# Side-chain swaps in a minibinder against a YdhG-like protein

The target was a YdhG-like domain-containing protein, or possibly one domain of it. Its site spanned several strands and adjoining loops, mixing aromatic, aliphatic and charged side chains. The binder was a helical miniprotein of 80 residues. All structures and effects described here came from computation, not experiment.

Target sequence: MSKPAPNEQVTQHIAKMTPQVAQTMQAIREVILESSPEIDEHIKWNSPAFYYTGEMKAFDAKEYKRDLVVYNLRKNGSIMLVFPTGATINDTTGILEGNYTDGRRMITVTNITDLQNKKQALQTVIKQWLDLIEK

Starting binder sequence: SDKEELKKKLEEDPEEAKEMLEGVDPDEGINEEAFSDFKMMMAMVYDQMGVSEEEDKKLQKKEKKDYKKFVKELKKIFYQ

Modelled complex:
Amino acid sequence: MSKPAPNEQVTQHIAKMTPQVAQTMQAIREVILESSPEIDEHIKWNSPAFYYTGEMKAFDAKEYKRDLVVYNLRKNGSIMLVFPTGATINDTTGILEGNYTDGRRMITVTNITDLQNKKQALQTVIKQWLDLIEK
Amino acid sequence: SDKEELKKKLEEDPEEAKEMLEGVDPDEGINEEAFSDFKMMMAMVYDQMGVSEEEDKKLQKKEKKDYKKFVKELKKIFYQ
Repeated sequence: MSKPAPNEQVTQHIAKMTPQVAQTMQAIREVILESSPEIDEHIKWNSPAFYYTGEMKAFDAKEYKRDLVVYNLRKNGSIMLVFPTGATINDTTGILEGNYTDGRRMITVTNITDLQNKKQALQTVIKQWLDLIEK
Repeated sequence: SDKEELKKKLEEDPEEAKEMLEGVDPDEGINEEAFSDFKMMMAMVYDQMGVSEEEDKKLQKKEKKDYKKFVKELKKIFYQ
């Protein structure tokens, strides 16, 4: 059988979650996608992931150059947003978590109310990440 | 174990697992694209298991050592 389209796969993944987690995942999805027309979605690393679709320089495959952020669901129902190259962002908002030497950073979103409180900072770091794209 | 947890997740979507492994020969040294995907998936598993940043750092040092063995094991599962 043929695979569903990438956006349908993300929708199907979210639909498997509990109602509260699914609502939060869907709200985050909308916030990320509205940040730029050059962001699209797919399943990567077995999770909803968001990537840059626009023009950019050739890059080394190990550098995660198109990979903006991926969901990692915690057992307590919070959603960790993992930015593979988050360390490259000069984060003036202070919202990025972690000190990982491989350069990954995270934003933990516990529910829709928490997302509402974090929305502006989340979109700011997404736009900062997009500004770092070399074309 | 952490690798058994990753195998379980990959078995939920065998077509994605096959795509990840396509063209990877574990005896030709490290395929950097496959390694970057392996590293990210292990990092996500470590977080789900509650592994601290310090332990994650130690485990990442082992990832190149484990790469060849892990790729061979996955290919046996998905490409028989």

The binder's third helix lay across target Trp45, Tyr64, Val70 and Asn72. Its first two helices approached target Asn46, and its fourth met the target loop from Asn99 to Arg104. Every swap was made in the binder, and each mutant was built on and compared with the working design, the best so far.

## E16M, M44S and Q60H

Binder Glu16 hydrogen-bonded to the backbone of target Trp45 and Asn46, Met44 rested against target Val70 and Asn72, and Gln60 hydrogen-bonded to target Asp102. The three swaps were predicted to be strongly affinity-reducing. The mutant could not be placed reliably on the target, so no contacts explained the result, and it was set aside.

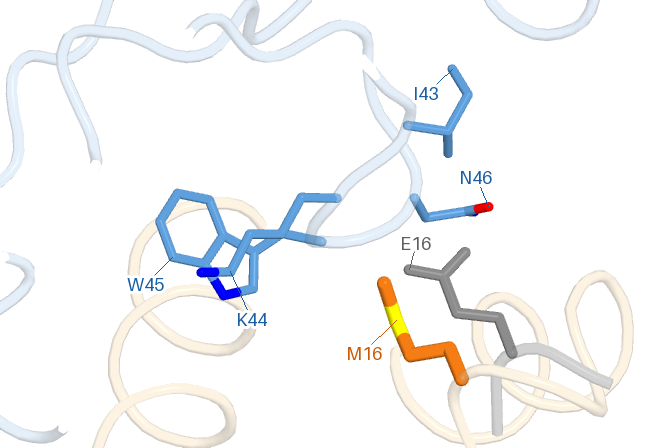
E16M beside target Ile43, Lys44, Trp45 and Asn46, with the old side chain gray, the new one orange and target residues blue. Here and below, any dashes link polar atoms that lie close in one sampled model; the text follows the consensus of the predictions, so the two can differ.

## D13Y, M44L and Y46R

Binder Asp13 grazed target Asn46, Met44 lay against target Val70 and Asn72, and Tyr46 had no steady partner. Predicted binding went up with these swaps, and the mutant became the working design. Tyr13 hydrogen-bonded to target His13 and leaned on Asn46, while the branched Leu44 also reached target Val82. Either gain may have outweighed placing Arg46 near the like-charged target Arg104.

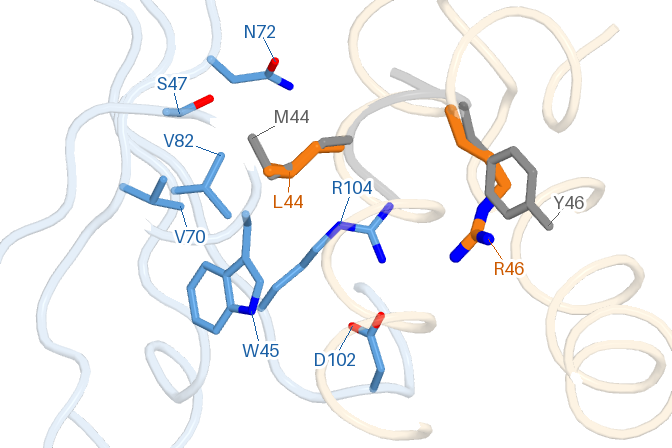
M44L and Y46R with target Val70, Asn72, Val82 and Arg104.

## Y13Q, E16R and Q48I

Binder Tyr13 bonded to target His13, Glu16 now only skimmed the target, and Gln48 hydrogen-bonded to target Asn72 and the Leu73 backbone. This mutant was expected to bind about as tightly, and was not kept. Gln13 bonded to target Asn46 instead, Arg16 brushed target Trp45, and the nonpolar Ile48 touched target Asn72 without hydrogen bonds. New bonds from binder Ser36 and Gln60 perhaps compensated.

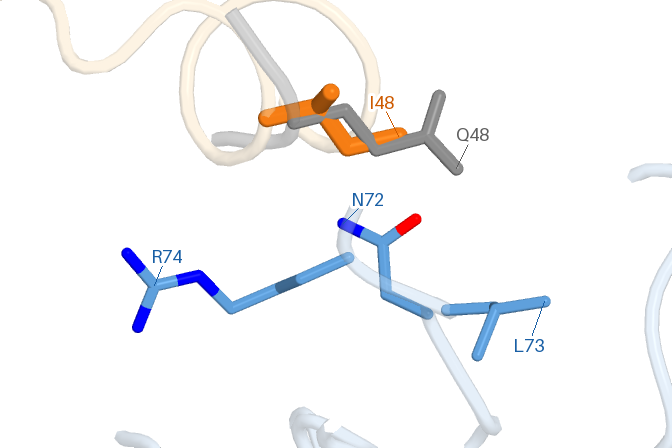
Q48I with target Asn72, Leu73 and Arg74.

## K9Y, Y13D and E33S

Binder Lys9 bonded through its backbone to target Asn46, Tyr13 met target His13 and Asn46, and Glu33 touched target Ala61. The swaps were scored as roughly affinity-neutral by prediction, and the working design stood. Tyr9 settled against target Asn46, while the shorter Asp13 and Ser33 nearly lost contact. The new aromatic contact may have offset those losses.

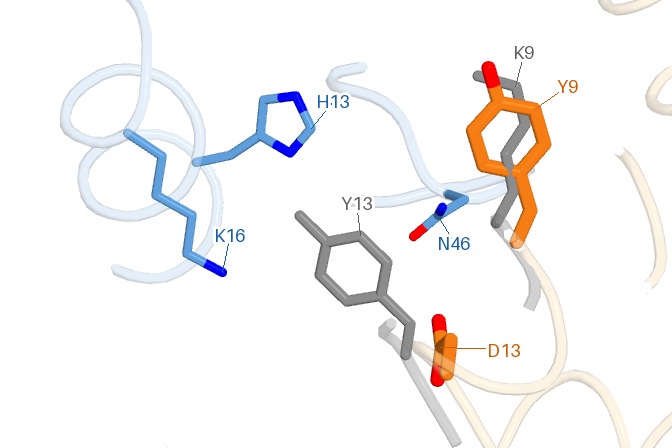
K9Y and Y13D with target His13, Lys16 and Asn46.

## E32R, L44P and K57R

Binder Glu32 brushed target Lys62, Leu44 sat against target Val70, Asn72 and Val82, and Lys57 touched target Thr101. Predicted binding fell steeply, and the swaps were dropped. No dependable complex emerged. Proline lacks the amide hydrogen needed within a helix, so Pro44 plausibly distorted the central helix, although its effect was not isolated.

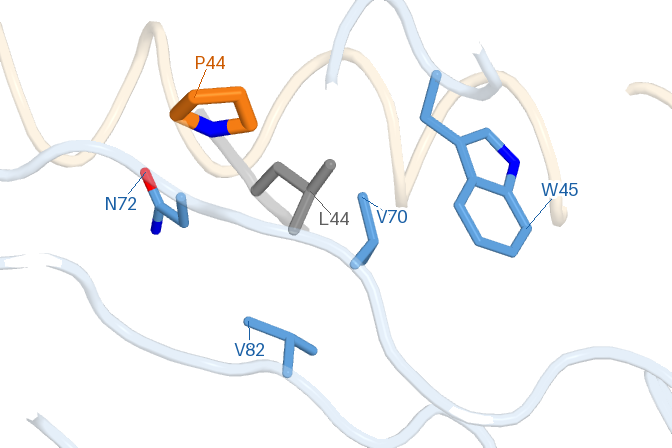
L44P with target Trp45, Val70, Asn72 and Val82.

## S36N, M40F and L44M

Binder Ser36 lay against target Lys62 and Tyr64, Met40 against target Trp45, Tyr64 and Pro84, and Leu44 against target Val70, Asn72 and Val82. With these swaps, the binder was expected to hold about as tightly, so nothing was carried forward. Asn36 added hydrogen bonds, Phe40 extended to both target valines, and Met44 traded target Val82 for Trp45. The hydrophobic patch apparently accommodated a ring, but bonds were lost elsewhere.

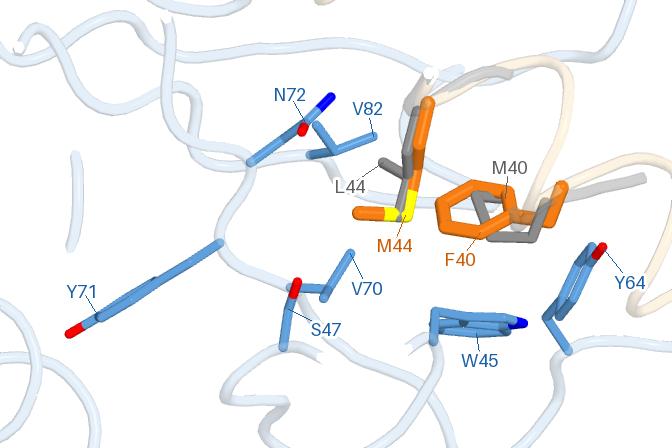
L44M and M40F with target Trp45, Tyr64, Val70 and Val82.

## L10R, E16S and D47E

Binder Leu10 and Glu16 both grazed target Asn46, while Asp47 touched target Met80 and formed a salt bridge with Arg104. The predicted effect was close to affinity-neutral, leaving the working design unchanged. Arg10 and Ser16 found no steady partners. The longer Glu47 preserved the aspartate's contacts and hydrogen-bonded to target Tyr100, suggesting that either acid suited this position.

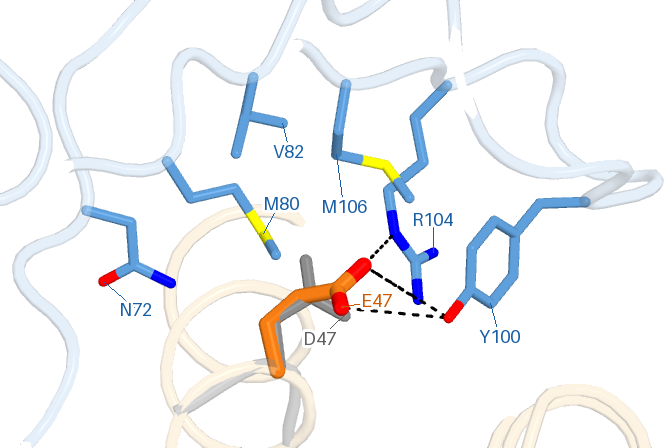
D47E with target Met80, Tyr100 and Arg104.

## E16R, E19Q and D56E

Binder Glu16 skimmed target Ile43, Lys44 and Asn46, and Glu19 paired with target Lys3. Binder Asp56 rested on target Tyr100 and paired with Arg104, near the like-charged Asp102. Predicted binding stayed essentially flat, and the mutant was not adopted. Gln19 lost its salt bridge, Arg16 bonded to the target Ile43 backbone, and Glu56 reproduced the aspartate's contacts. Gains and losses seemingly balanced.

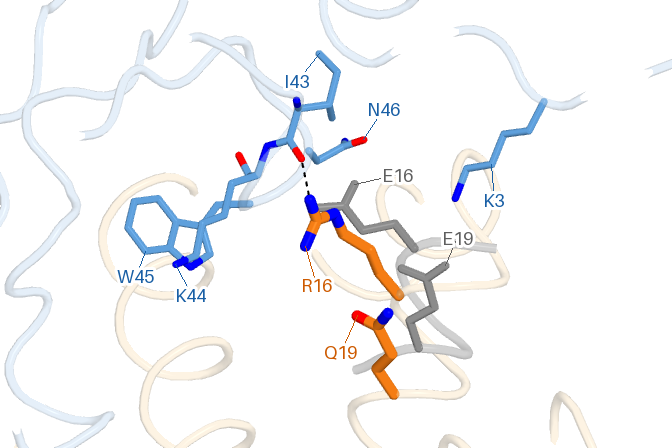
E16R and E19Q with target Lys3, Ile43 and Lys44.

## E12Q, S36T and R46S

Binder Glu12 brushed target Lys16, Ser36 nestled against target Lys62 and Tyr64 with a backbone hydrogen bond to the latter, and Arg46 lay near target Arg104. The mutant was expected to bind less tightly and was discarded. Gln12 gained a backbone bond to target Asn46, but Thr36 and Ser46 had no steady contacts. Threonine's branch beside the backbone may have fitted poorly against target Tyr64.

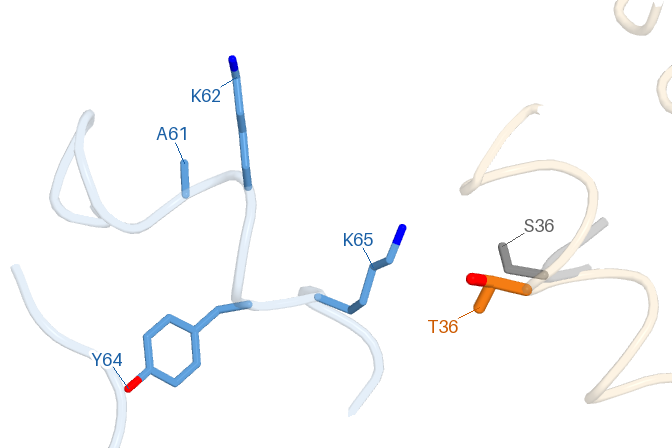
S36T with target Ala61, Lys62 and Tyr64.

## S36M, E53Y and Q60T

Binder Ser36 met target Lys62 and Tyr64, Glu53 bonded to the target Asn99 backbone and touched Tyr100, and Gln60 rested on target Asp102. The prediction marked these swaps as sharply affinity-reducing, and none was retained. Met36 kept the serine's contacts, but Tyr53 made only glancing ones and Thr60 none that held. A weakened grip by the fourth helix was the likelier cause.

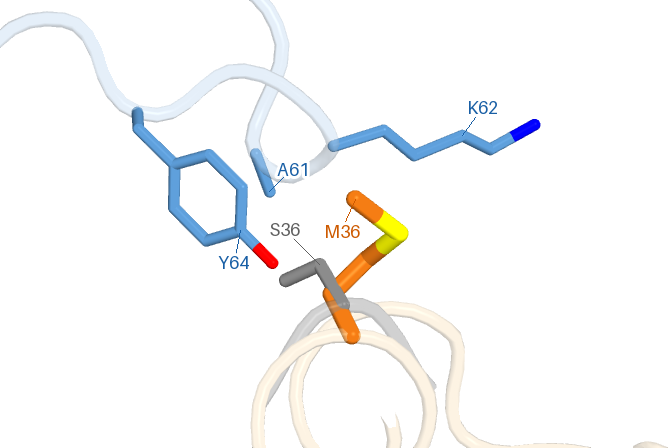
S36M with target Ala61, Lys62 and Tyr64.

## E53A, D56E and Q60M

Binder Glu53, Asp56 and Gln60 together held the target loop from Asn99 to Arg104. Predicted binding dropped far below that of the working design, which stayed in place. Ala53 still touched target Tyr100 but could not hydrogen-bond through its side chain, and Met60 lost target Asp102. Since Glu56 kept its contacts and had been tolerated earlier, the loss of polar groups at 53 and 60 probably mattered more.

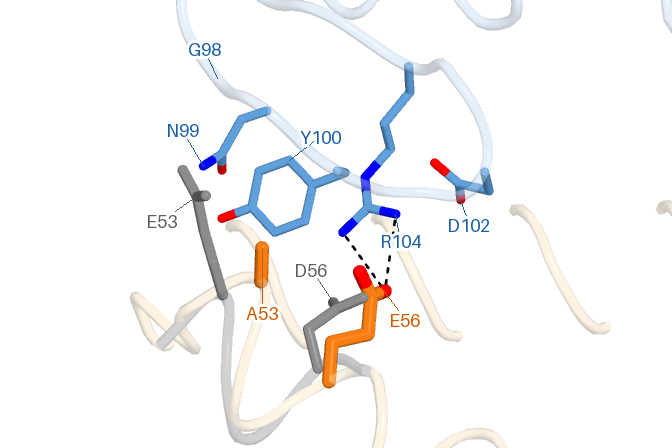
D56E and E53A with target Asn99, Tyr100, Asp102 and Arg104.

## D2L, L44Q and Q48R

Binder Asp2 had no steady target contact, Leu44 lay against target Val70, Asn72 and Val82, and Gln48 bonded to target Asn72 and Leu73. With these swaps, the binder was expected to bind more tightly, and it became the working design. Gln44 gave up the valines but hydrogen-bonded to the target Tyr71 backbone. Arg48 kept the bond to the target Leu73 backbone, and Leu2 remained uninvolved. Long hydrogen-bond donors may have suited this strand, though binder Lys9, Tyr13 and Gln60 also gained contacts.

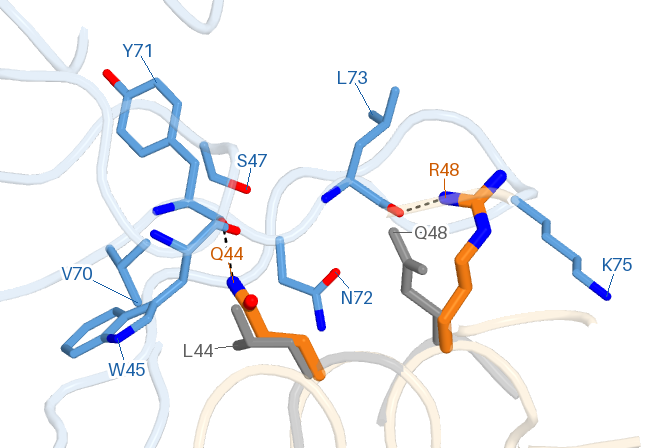
L44Q and Q48R with target Val70, Tyr71, Asn72 and Leu73.

## Y13Q, D56Y and K57Y

Binder Tyr13 met target His13, Ile43 and Asn46, Asp56 paired with target Arg104, and Lys57 touched target Thr101. The swaps were computed to be heavily affinity-reducing and were rejected. Gln13 kept the bond to target His13, and Tyr57 bonded to target Thr101. However, Tyr56 lost the salt bridge and binder Glu53 lost target Asn99, pointing again to the fourth helix.

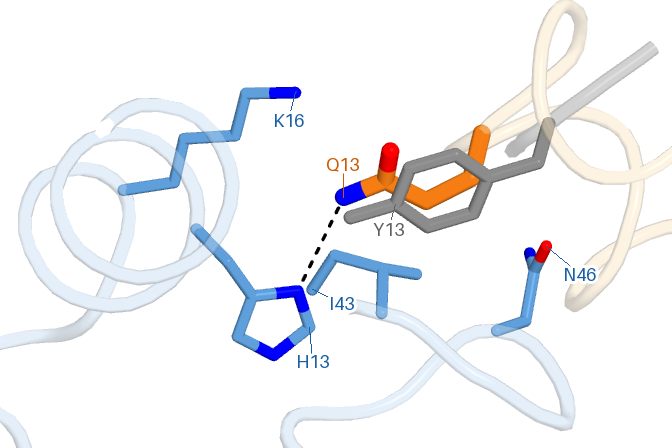
Y13Q with target His13, Ile43 and Asn46.

## Q44N, R48E and D56Y

Binder Gln44 and Arg48 bonded to the backbone of target Tyr71 and Leu73, respectively, while Asp56 met target Tyr100 and Arg104. Predicted binding went far down, and the working design was retained. Both of those hydrogen bonds disappeared, probably because Asn44 was too short and Glu48 could not donate one. Tyr56 lost steady contact altogether, so the cause could not be assigned to one swap.

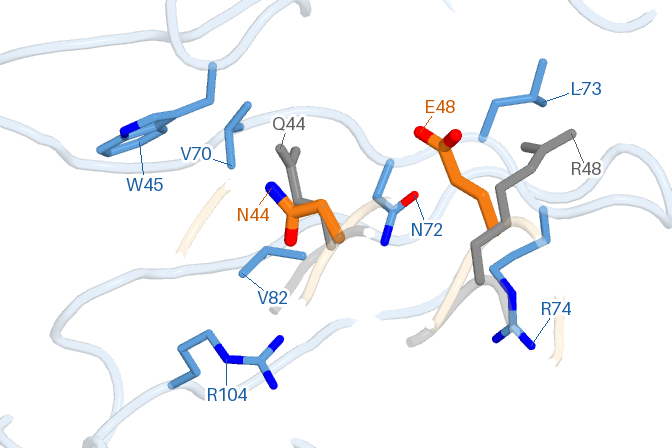
Q44N and R48E with target Val70, Asn72, Leu73 and Arg74.

## E12A, E33H and D56Y

Binder Glu12 made only glancing contacts, Glu33 touched target Ala61, and Asp56 paired with target Arg104. This mutant was expected to bind much less tightly and was not kept. Ala12 left the interface and His33 preserved its contact. Tyr56 merely brushed the target loop, while binder Glu53 and Lys57 lost contacts there. Three mutants sharing D56Y had now fared alike, implicating a bulky, uncharged ring in place of the acid.

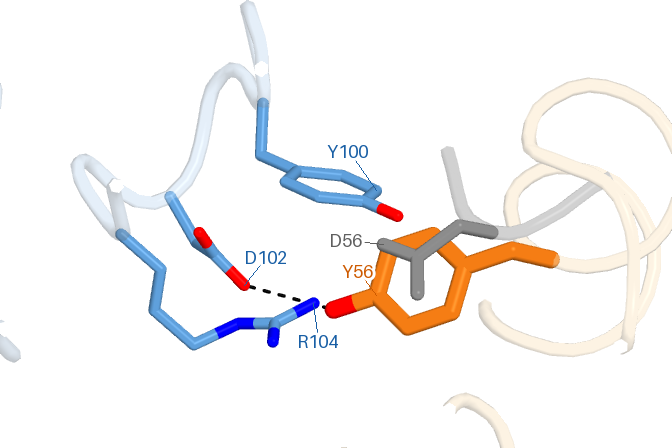
D56Y with target Tyr100, Asp102 and Arg104.

## L10R, E32L and M40Y

Binder Leu10 grazed target Asn46, Glu32 grazed target Lys62, and Met40 lay among target Trp45, Tyr64 and Pro84. The predicted effect was severely affinity-reducing, and the swaps were abandoned. The model yielded no trustworthy placement to inspect. Because Arg10 and Phe40 had each been tolerated, burying the hydroxyl of Tyr40 was a plausible cause, though E32L could not be excluded.

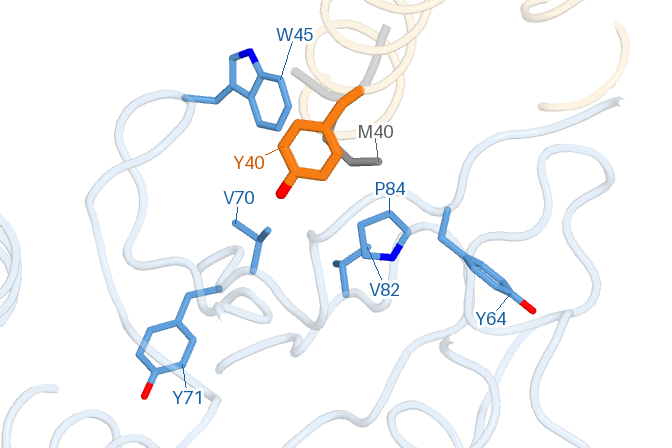
M40Y with target Trp45, Tyr64, Val82 and Pro84.

## Y13R, E32D and D56E

Binder Tyr13 bonded to target His13, Glu32 skimmed target Lys62, and Asp56 paired with target Arg104. Predicted binding declined against the working design, which was kept. Asp32 settled against target Lys62, and Glu56 maintained the salt bridge. Arg13 bonded to target Gln9 instead, bringing its positive charge near target Lys16, where repulsion may have contributed.

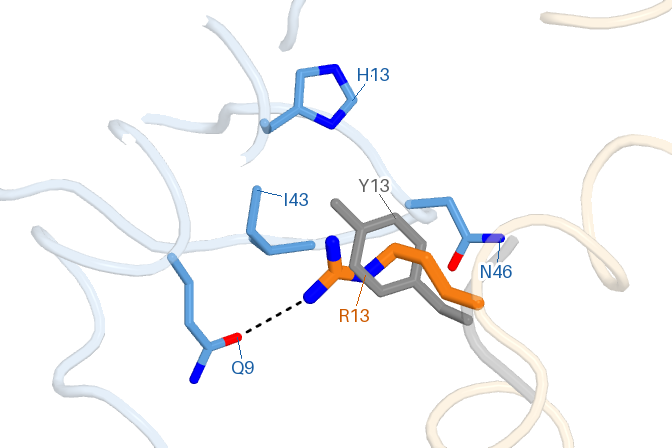
Y13R with target Gln9, His13, Ile43 and Asn46.

## E11K, Y13E and N31D

Binder Glu11 and Asn31 had no steady partners, while Tyr13 met target His13, Ile43 and Asn46. With these swaps, the binder was expected to bind more tightly, and the mutant became the working design. Glu13 hydrogen-bonded to target His13, formed a salt bridge with Lys16 and made a backbone bond to Asn46. Lys11 and Asp31 stayed out of contact, so charge complementarity at 13 was the likeliest explanation, even as binder Gln44 lost its bond to target Tyr71.

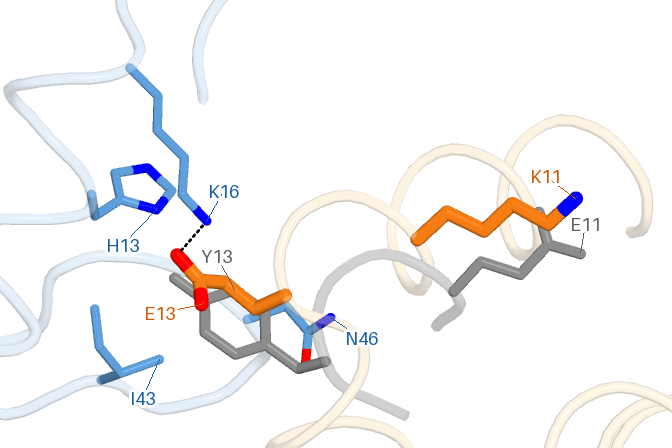
Y13E and E11K with target His13, Lys16 and Asn46.

## E13D, E33D and Q44H

Binder Glu13 engaged target His13, Lys16 and Asn46, Glu33 touched target Ala61, and Gln44 lay against target Asn72. The swaps were predicted to be affinity-reducing and were not carried forward. Asp33 kept its contact, and His44 added contacts with target Val70 and Tyr71. Asp13, however, lost target His13 and Lys16, suggesting that the same charge on a shorter side chain fell short of them.

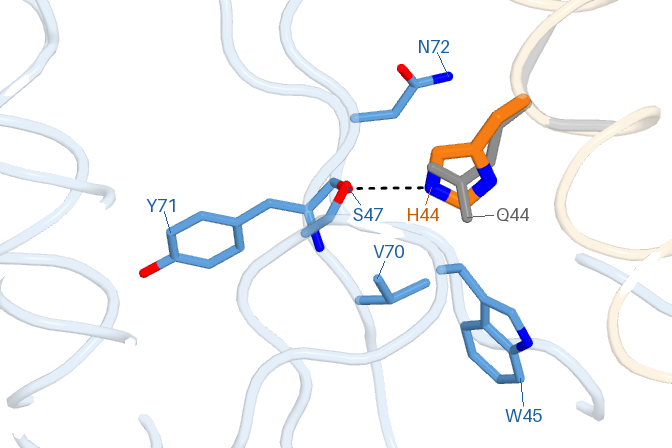
Q44H with target Val70, Tyr71 and Asn72.

## The resulting design

The best design was the mutant made with E11K, Y13E and N31D. It differed from the start by D2L, E11K, D13E, N31D, M44Q, Y46R and Q48R. Its predicted binding was far better than the starting binder's, and its interface was modelled with confidence.

Final binder sequence: SLKEELKKKLKEEPEEAKEMLEGVDPDEGIDEEAFSDFKMMMAQVRDRMGVSEEEDKKLQKKEKKDYKKFVKELKKIFYQ

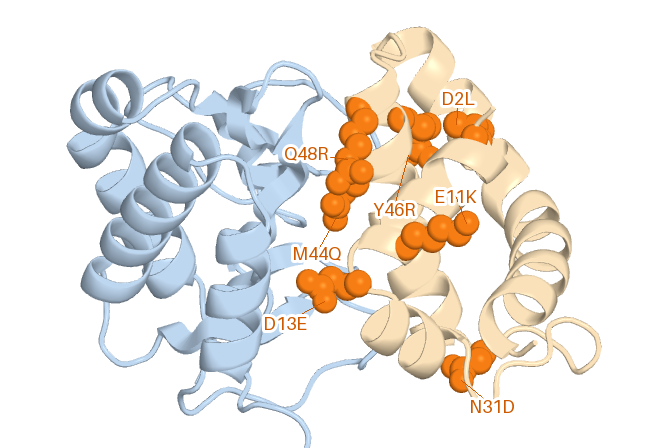
The whole final complex, with the target pale blue, the binder pale orange and side chains that differ from the start as orange spheres.

## What the predictions favored for this target

Because swaps came in groups, these preferences were inferences. The binder's third helix carried the center of the interface. The predictions favored a hydrophobic residue at 40, methionine or phenylalanine, against target Trp45, Tyr64 and Pro84. Binder Asp37 and Met41, never varied, also held target Trp45. Serine or asparagine suited 36, and an acid suited 47, facing target Arg104. Beside target Asn72, glutamine, leucine or methionine served at 44, and arginine or glutamine at 48 could bond to the target Leu73 backbone.

At one flank, the predictions favored glutamate at binder position 13, long enough to reach target His13 and Lys16. At the other, they favored keeping binder Glu53 for the target Asn99 backbone, an acid at 56 for target Arg104, and Gln60 for target Thr101 and Asp102.

The choices to avoid were those found in mutants with weaker predicted binding: tyrosine at 40 or 56, proline or a short polar residue at 44, threonine at 36, glutamate at 48, arginine at 13, and the replacement of Glu53 or Gln60.